Researcher: The target is a bacterial CENP-V/GFA domain-containing protein, with this sequence: MSELSMIKGSCLCGAVNISTSSINHHLAACHCNMCRKWGGAALLGVECNDGISFEGEENIQVYQSSQWAERGFCQKCGSNLFYRLKENNHYYVPVGIFDNADNLVFDLEVFIEEKPNYYSFANETKKMTGEELFSMFSSSSEKE

The starting minibinder is: GSSSSSRRRRKRIVRRIVAILYKIYKLNNGEMDLMMFMMFLLRKMLKNPGERREYAKKLEEVARETAPEETAEELKEALEELLAQ

Modelled complex:
């Protein structure tokens, strides 16, 4: 993939650079307690499954949050860089890390039952509880 | 041929499985990593009929590691009911 087609970003201090060839352009907010504790607010995360690469990897500290997943951050400035589900190597990146992630549509909020009362997004979104998200994955016979 | 009653029964069983998995999530103080892993296994189980028993066993194993015995038994029973379809 050429540099002209890559979606690129960095941590706050610039010590770590991230790039990917493709992202899910449907942006979701996660209101779960862990996401809010991790980043200080609902996580607006971008799903990146292929072509993800890093420069400055020596500056990435990894927190093994469980046997199933890990979270990477810049050890110099503390920027949260990714969440990774280990089994399928599935990455979620806080959207603000990317400099040129254009054409995003914020249309989904998940774990709405865990959202605190002190904020609301003005966007028109589909709102799902965590249980509804499970159900969506289980009843999606139209997705192969 | 599949019938509407058979499809409705399968849907009911799957909804029961989902409810139990969400209960496990809550019992683990909202552990998102566990939720993500269980969703991955559930999707694999439902999309891969030939491997459904294998992924069902993996879901049961996760439940036994992360939930009280009675909750893990509830999941096992629902999974066995699904596999009998």
């Amino acid at each position: 993939m050429s540099e002209l087609s890559m979606i690129k970003g960095s941590c706050l201090c610039g010590a770590v650079n991230i790039s990917t060839s493709s992202i899910n352009h449907h942006l979701a907010a996660c209101h779960c307690n862990m996401c809010r504790k991790w980043g200080g607010a609902a996580l607006l995360g971008v799903e990146c499954n292929d072509g993800i690469s890093f420069e400055g990897e020596e500056n990435i500290q990894v927190y093994q949050s469980s046997q199933w997943a890990e979270r990477g951050f810049c050890q110099k400035c503390g920027s949260n860089l990714f969440y990774r589900l280990k089994e399928n190597n599935h990455y979620y990146v806080p959207v603000g890390i990317f400099d040129n992630a254009d054409n995003l549509v914020f249309d989904l909020e998940v774990f709405i039952e865990e959202k605190p009362n002190y904020y609301s997004f003005a966007n028109e979104t589909k709102k799902m509880t965590g249980e509804e998200l499970f159900s969506m994955f289980s009843s999606s016979s139209e997705k192969e | 041929g599949s019938s509407s009653s058979s499809r409705r029964r399968r849907k009911r069983i799957v909804r029961r499985i989902v409810a139990i998995l969400y209960k496990i999530y809550k019992l683990n103080n909202g552990e998102m990593d566990l939720m993500m892993f269980m969703m991955f296994l559930l999707r694999k189980m439902l999309k891969n009929p030939g491997e459904r028993r294998e992924y069902a066993k993996k879901l049961e194993e996760v439940a036994r590691e992360t939930a009280p015995e009675e909750t893990a038994e509830e999941l096992k029973e629902a999974l066995e009911e699904l596999l009998a379809q």

Modeller: All structures and outcomes here are computed predictions, and none is confirmed by experiment.

Researcher: What does M32L do to the starting binder?

Modeller: It is predicted to be harmless, but brings no gain. Leucine touches the same target residues as methionine, Cys32, Met34 and Phe111, so this patch seems to accept either hydrophobic side chain. The starting design remains the current lead.

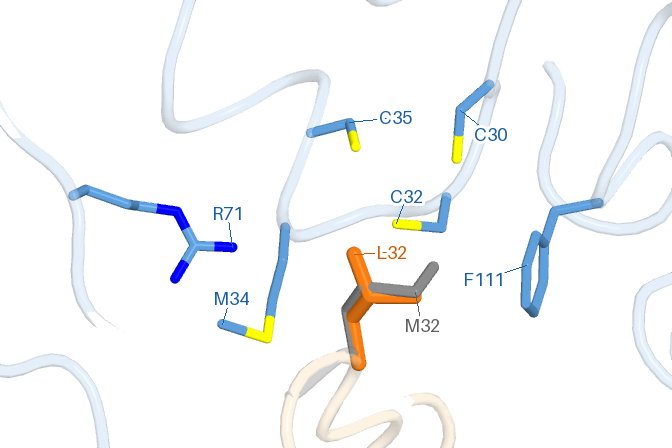
Binder mutation M32L, with the old side chain gray, the new one orange, and target residues including Cys32, Met34 and Phe111 blue. The close-ups each come from a single predicted structure, whose polar contacts are dashed; the text follows the consensus of the predictions, so the two can differ.

Researcher: What about F40Y with L46F, both in helix 2?

Modeller: The pair is predicted to boost binding, and this mutant becomes the current lead. Binder Tyr40 keeps the contacts with target Glu87 and Asn88, polar neighbours that may suit its hydroxyl, and also reaches Leu85. Binder Phe46 rests against target Ser138, as leucine does. Binder Tyr22 and Leu42 also gain contact with target Phe134. Either mutation could be responsible.

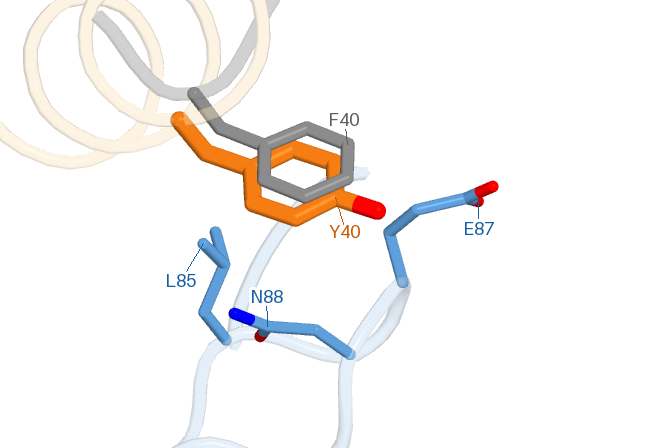
F40Y beside target Leu85, Glu87 and Asn88.

Researcher: And R10N, in helix 1?

Modeller: Predicted affinity holds steady, so Arg10 stays. Asparagine gives up the salt bridge to target Glu142, and another, between binder Lys58 and target Glu87, also disappears. Neither bridge seems to contribute much.

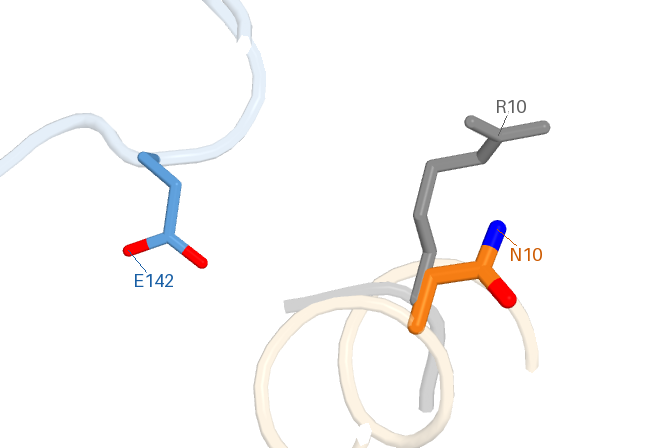
R10N with target Glu142.

Researcher: How does a mutant combining R7Y, R43M and K47E fare?

Modeller: It is about level with the current lead by the score, and is set aside. Binder position 7 has no lasting target contact either way. Binder Met43 lies against target Phe137 as arginine does, while Glu47 loses only lysine's glancing touch on target Ser141. These positive charges appear dispensable.

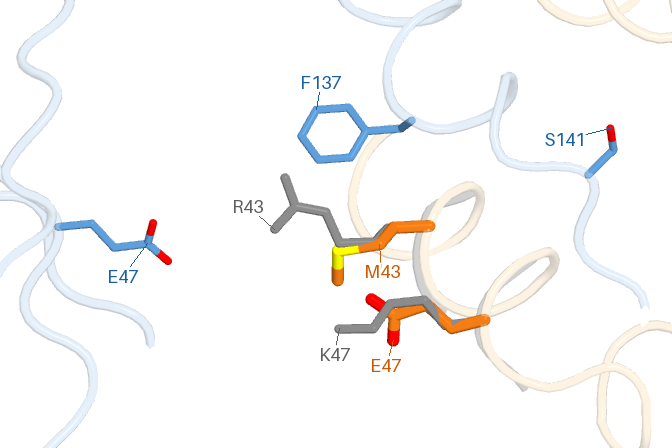
R43M and K47E, with target residues including Phe137 and Ser141.

Researcher: What happens with Y22L, L34M and F46H?

Modeller: Predicted affinity falls sharply, and none is kept. In binder helix 1, Leu22 loses tyrosine's hydrogen bond to target Glu113 and its contact with Gly130. Binder Met34 still meets target Trp68, and His46 stays on target Ser138, adding a hydrogen bond to its backbone. Losing the tyrosine is a plausible cause, though this mutant does not isolate it.

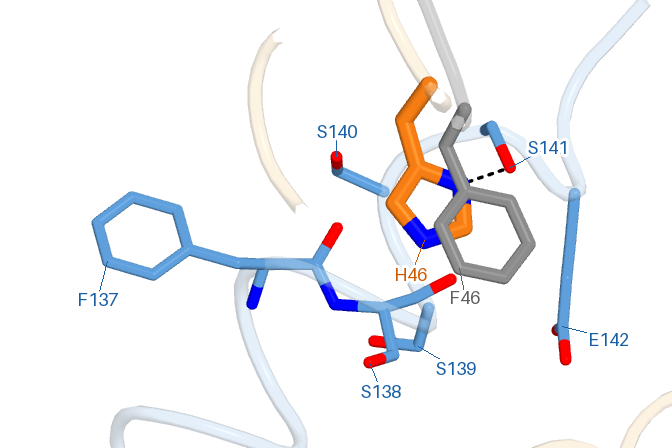
F46H alongside the target stretch from Phe137 to Glu142.

Researcher: What does M35A do in helix 2?

Modeller: It is expected to enhance affinity, and it joins the current lead. Methionine touches target Phe111, Gly130 and Phe134, whereas alanine touches only Phe134, and binder Val18 gains contact with target Ser135. The smaller side chain may let the target helix settle more comfortably against the binder.

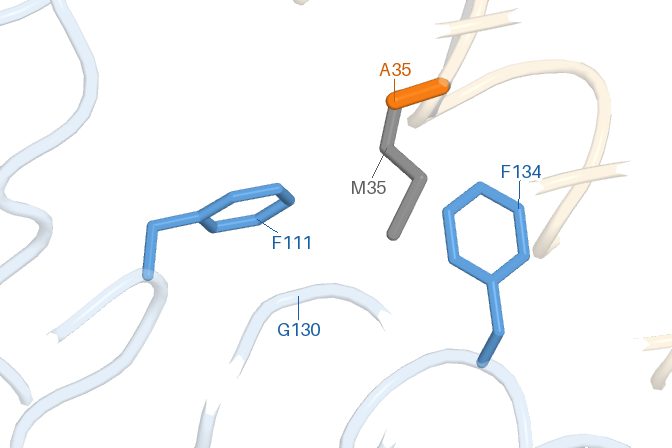
M35A facing target Phe111, Gly130 and Phe134.

Researcher: How about M32I, R43G and F46Y together?

Modeller: They are predicted to be neutral, so the current lead stands. Binder Ile32 keeps methionine's contacts with target Cys32, Met34 and Phe111, and Tyr46 takes phenylalanine's place on target Ser138. Binder Gly43 only grazes target Phe137, suggesting that arginine's fuller contact there is not essential.

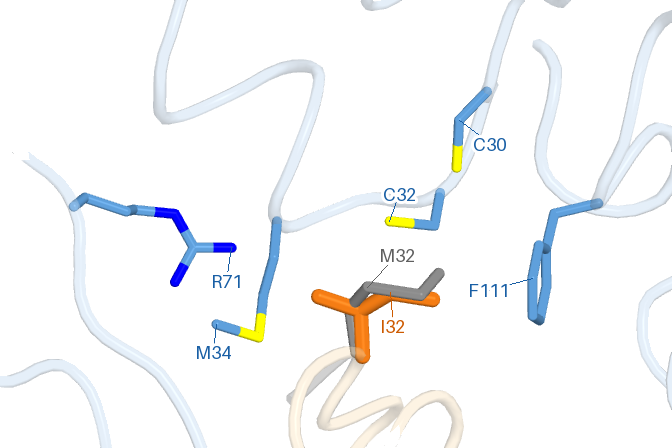
M32I among target residues including Cys32, Met34 and Phe111.

Researcher: And A35Y, M39D and Y40H, all in helix 2?

Modeller: This mutant is far inferior by the score and is dropped. Binder Asp39 loses methionine's contacts with target Leu133 and Phe137 and puts a charge against Phe134, which is probably costly on a hydrophobic surface. Binder Tyr35 adds contacts with target Phe111 and Gly130, plus hydrogen bonds to the target backbone, but restores bulk where alanine is favored over methionine. Binder His40 keeps tyrosine's partners. The blame cannot be assigned to one mutation.

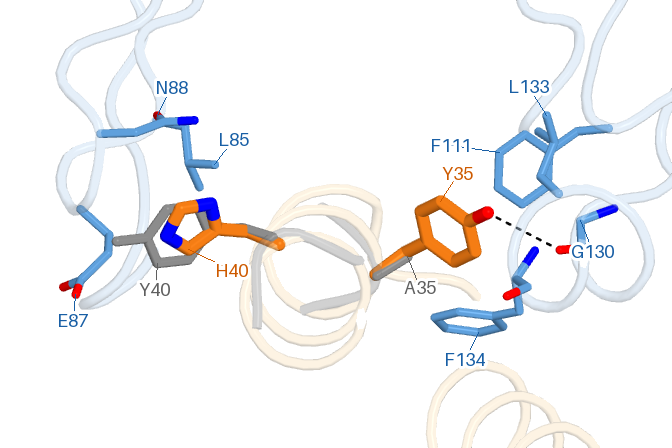
Y40H and A35Y, with target residues including Leu85, Glu87, Phe111 and Phe134.

Researcher: What comes of E31N, K47R and E65Q?

Modeller: Predicted affinity rises, and all three enter the current lead. Binder Arg47, like lysine, hydrogen bonds with target Ser141, and it now lies against Glu142, whose charge may suit it. In the binder loop, Asn31 retains contact with target Met34. In helix 3, Gln65 still brushes target Gln67 but no longer Trp68, which binder Val62 now meets. The individual contributions remain unresolved.

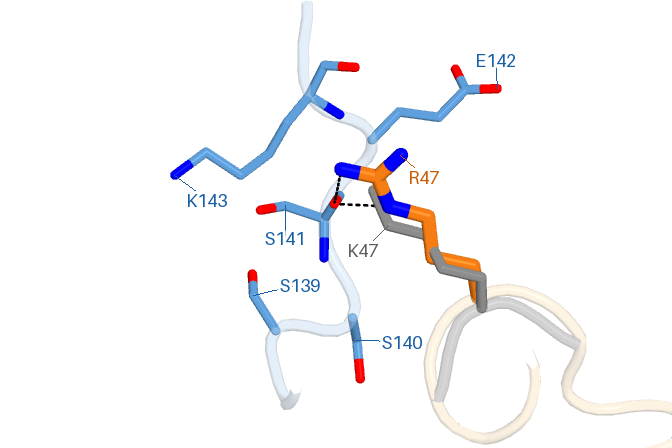
K47R beside the target stretch from Ser139 to Lys143.

Researcher: What do S2L and A19K do?

Modeller: They are expected to leave affinity about the same, and neither is carried forward. Binder position 2 makes no stable target contact with either side chain, and position 19 only skims target Glu131, as alanine or as lysine.

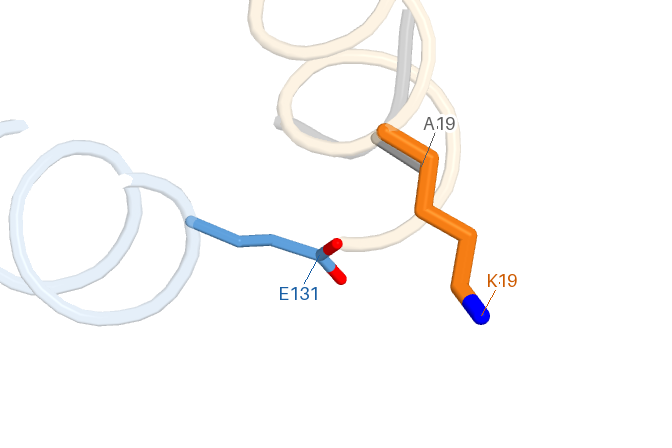
A19K near target Glu131.

Researcher: And Y25M with M39V?

Modeller: They are predicted to diminish binding greatly, so both are discarded. Binder Met25 keeps target Phe111 and reaches Phe134, but loses tyrosine's contact and hydrogen bond with Glu114. Binder Val39 still touches target Leu133, Phe134 and Phe137, although valine is shorter and less suited to a helix. The backbone hydrogen bond between binder Arg43 and target Phe137 also goes. Either mutation could account for the drop.

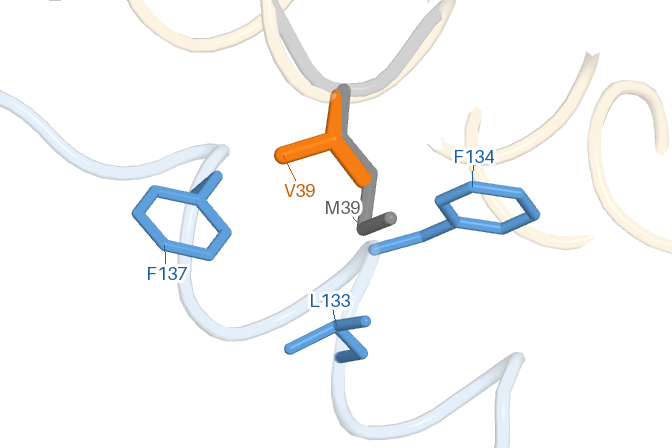
M39V against target Leu133, Phe134 and Phe137.

Researcher: What is the effect of D33W with F46H?

Modeller: The pair is predicted to be very harmful, and the current lead stands. Binder Asp33 forms hydrogen bonds to target Ser65, Ser66 and Tyr83 and a salt bridge with Arg71. Tryptophan trades that network for nonpolar contact with target Met34, Leu43, Tyr83 and Tyr92, probably a poor exchange. Binder His46 also slips off target Ser138, so it may share the cost.

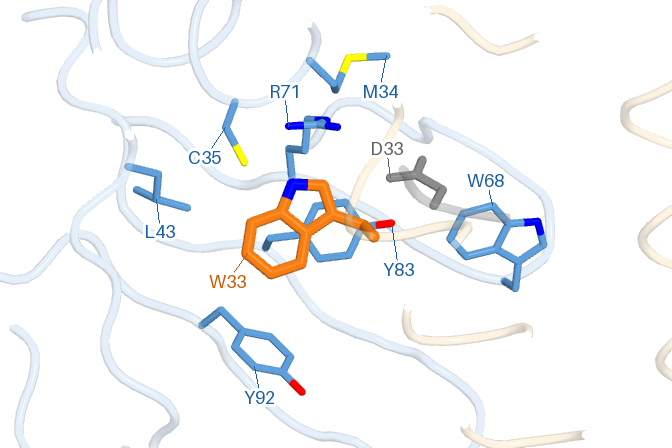
D33W among target residues including Met34, Arg71, Tyr83 and Tyr92.

Researcher: How does Y22E fare alone?

Modeller: It is expected to reduce affinity, so Tyr22 stays. Glutamate loses the ring's contacts with target Gly130 and Phe134, and replaces the hydrogen bond to Glu113 with a like charge nearby. Repulsion and lost contact probably both matter, which fits the suspicion about Y22L.

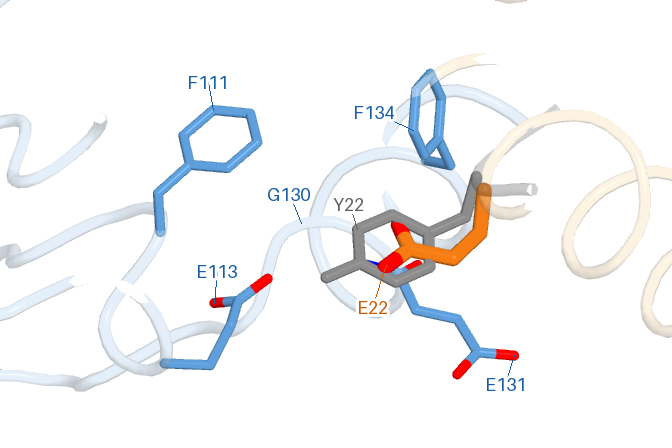
Y22E with target residues including Glu113, Glu131 and Phe134.

Researcher: What about A19K by itself?

Modeller: Predicted affinity hardly moves, and Ala19 remains. Like alanine, lysine makes only marginal contact with target Glu131. Placing opposite charges near each other does not guarantee a salt bridge.

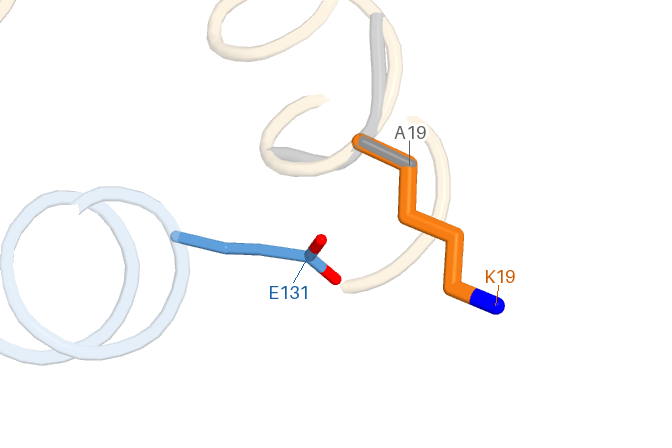
The single mutation A19K beside target Glu131.

Researcher: And V18R with R47N?

Modeller: This mutant is inferior by the score and is not kept. Binder Arg18 holds valine's contacts with target Phe134 and Ser135 but loses Glu131, despite their opposite charges. Binder Asn47 gives up target Ser141 and Glu142 and only brushes Phe137. Binder Ala35 also parts from target Phe134. Crowding at position 18 or shorter reach at 47 could explain the result.

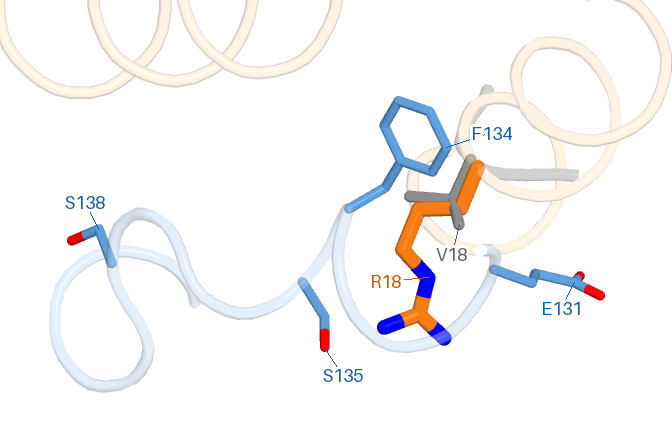
V18R facing target Glu131, Phe134, Ser135 and Ser138.

Researcher: What happens with A19M, L42H and F46Q?

Modeller: Predicted affinity falls steeply, and the current lead is unchanged. Binder His42 leaves leucine's partners, target Phe134 and Phe137, for Ser138, which binder Gln46 now scarcely reaches. Binder Arg43 loses its hold on target Phe137, while Met19, like alanine, only grazes target Glu131. Making this hydrophobic face of helix 2 polar is the likely cause, though no single mutation is isolated.

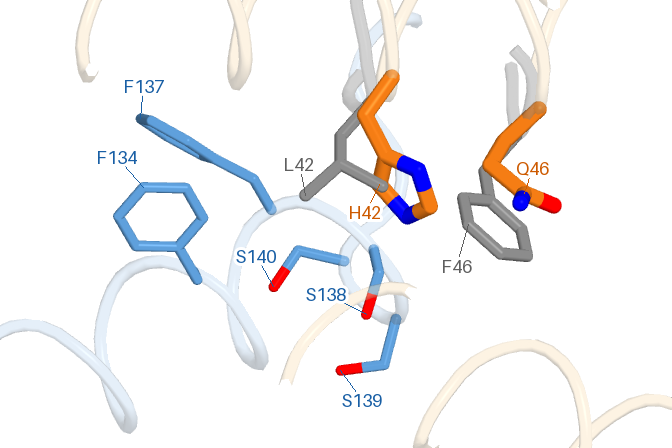
L42H and F46Q, with target residues including Phe134, Phe137 and Ser138.

Researcher: Which design is best overall?

Modeller: The current lead, carrying E31N, M35A, F40Y, L46F, K47R and E65Q. It is far superior to the start by the score, and its interface is predicted with confidence. Its sequence is: GSSSSSRRRRKRIVRRIVAILYKIYKLNNGNMDLAMFMMYLLRKMFRNPGERREYAKKLEEVARQTAPEETAEELKEALEELLAQ

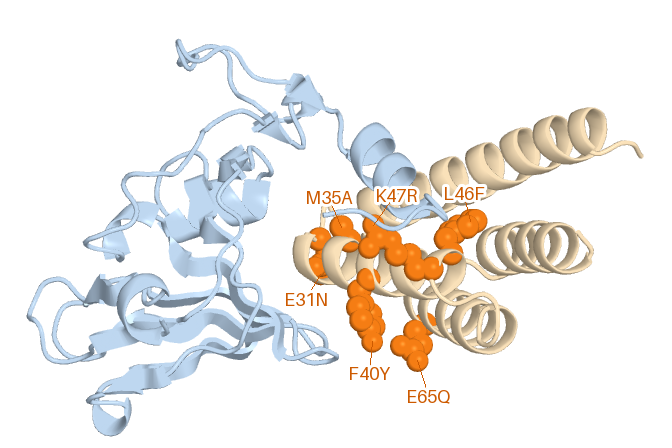
The final complex, with the target pale blue, the binder pale orange and side chains that differ from the start as orange spheres.

Researcher: What does this target want from a binder?

Modeller: The predictions favor a hydrophobic surface around target Phe134 and Phe137, supplied by binder Val18, Met39 and Leu42, with a small alanine at 35. They also favor specific polar partners: binder Tyr22 for target Glu113, Tyr25 for target Glu114, and Asp33 for target Ser65, Ser66, Arg71 and Tyr83. Of these, only Ala35 and Tyr22 are supported by single mutations, and the rest are inferred from combinations.

Binder Tyr40, Phe46, Asn31, Arg47 and Gln65 belong to favorable combinations. Position 32 accepts methionine, leucine or isoleucine, position 46 tolerates tyrosine, and positions 2, 7, 10, 19 and 43 appear to offer some freedom. The predictions disfavor an acidic side chain beside target Glu113 and, less directly, polar residues against the target's phenylalanines or a bulky ring in place of binder Asp33.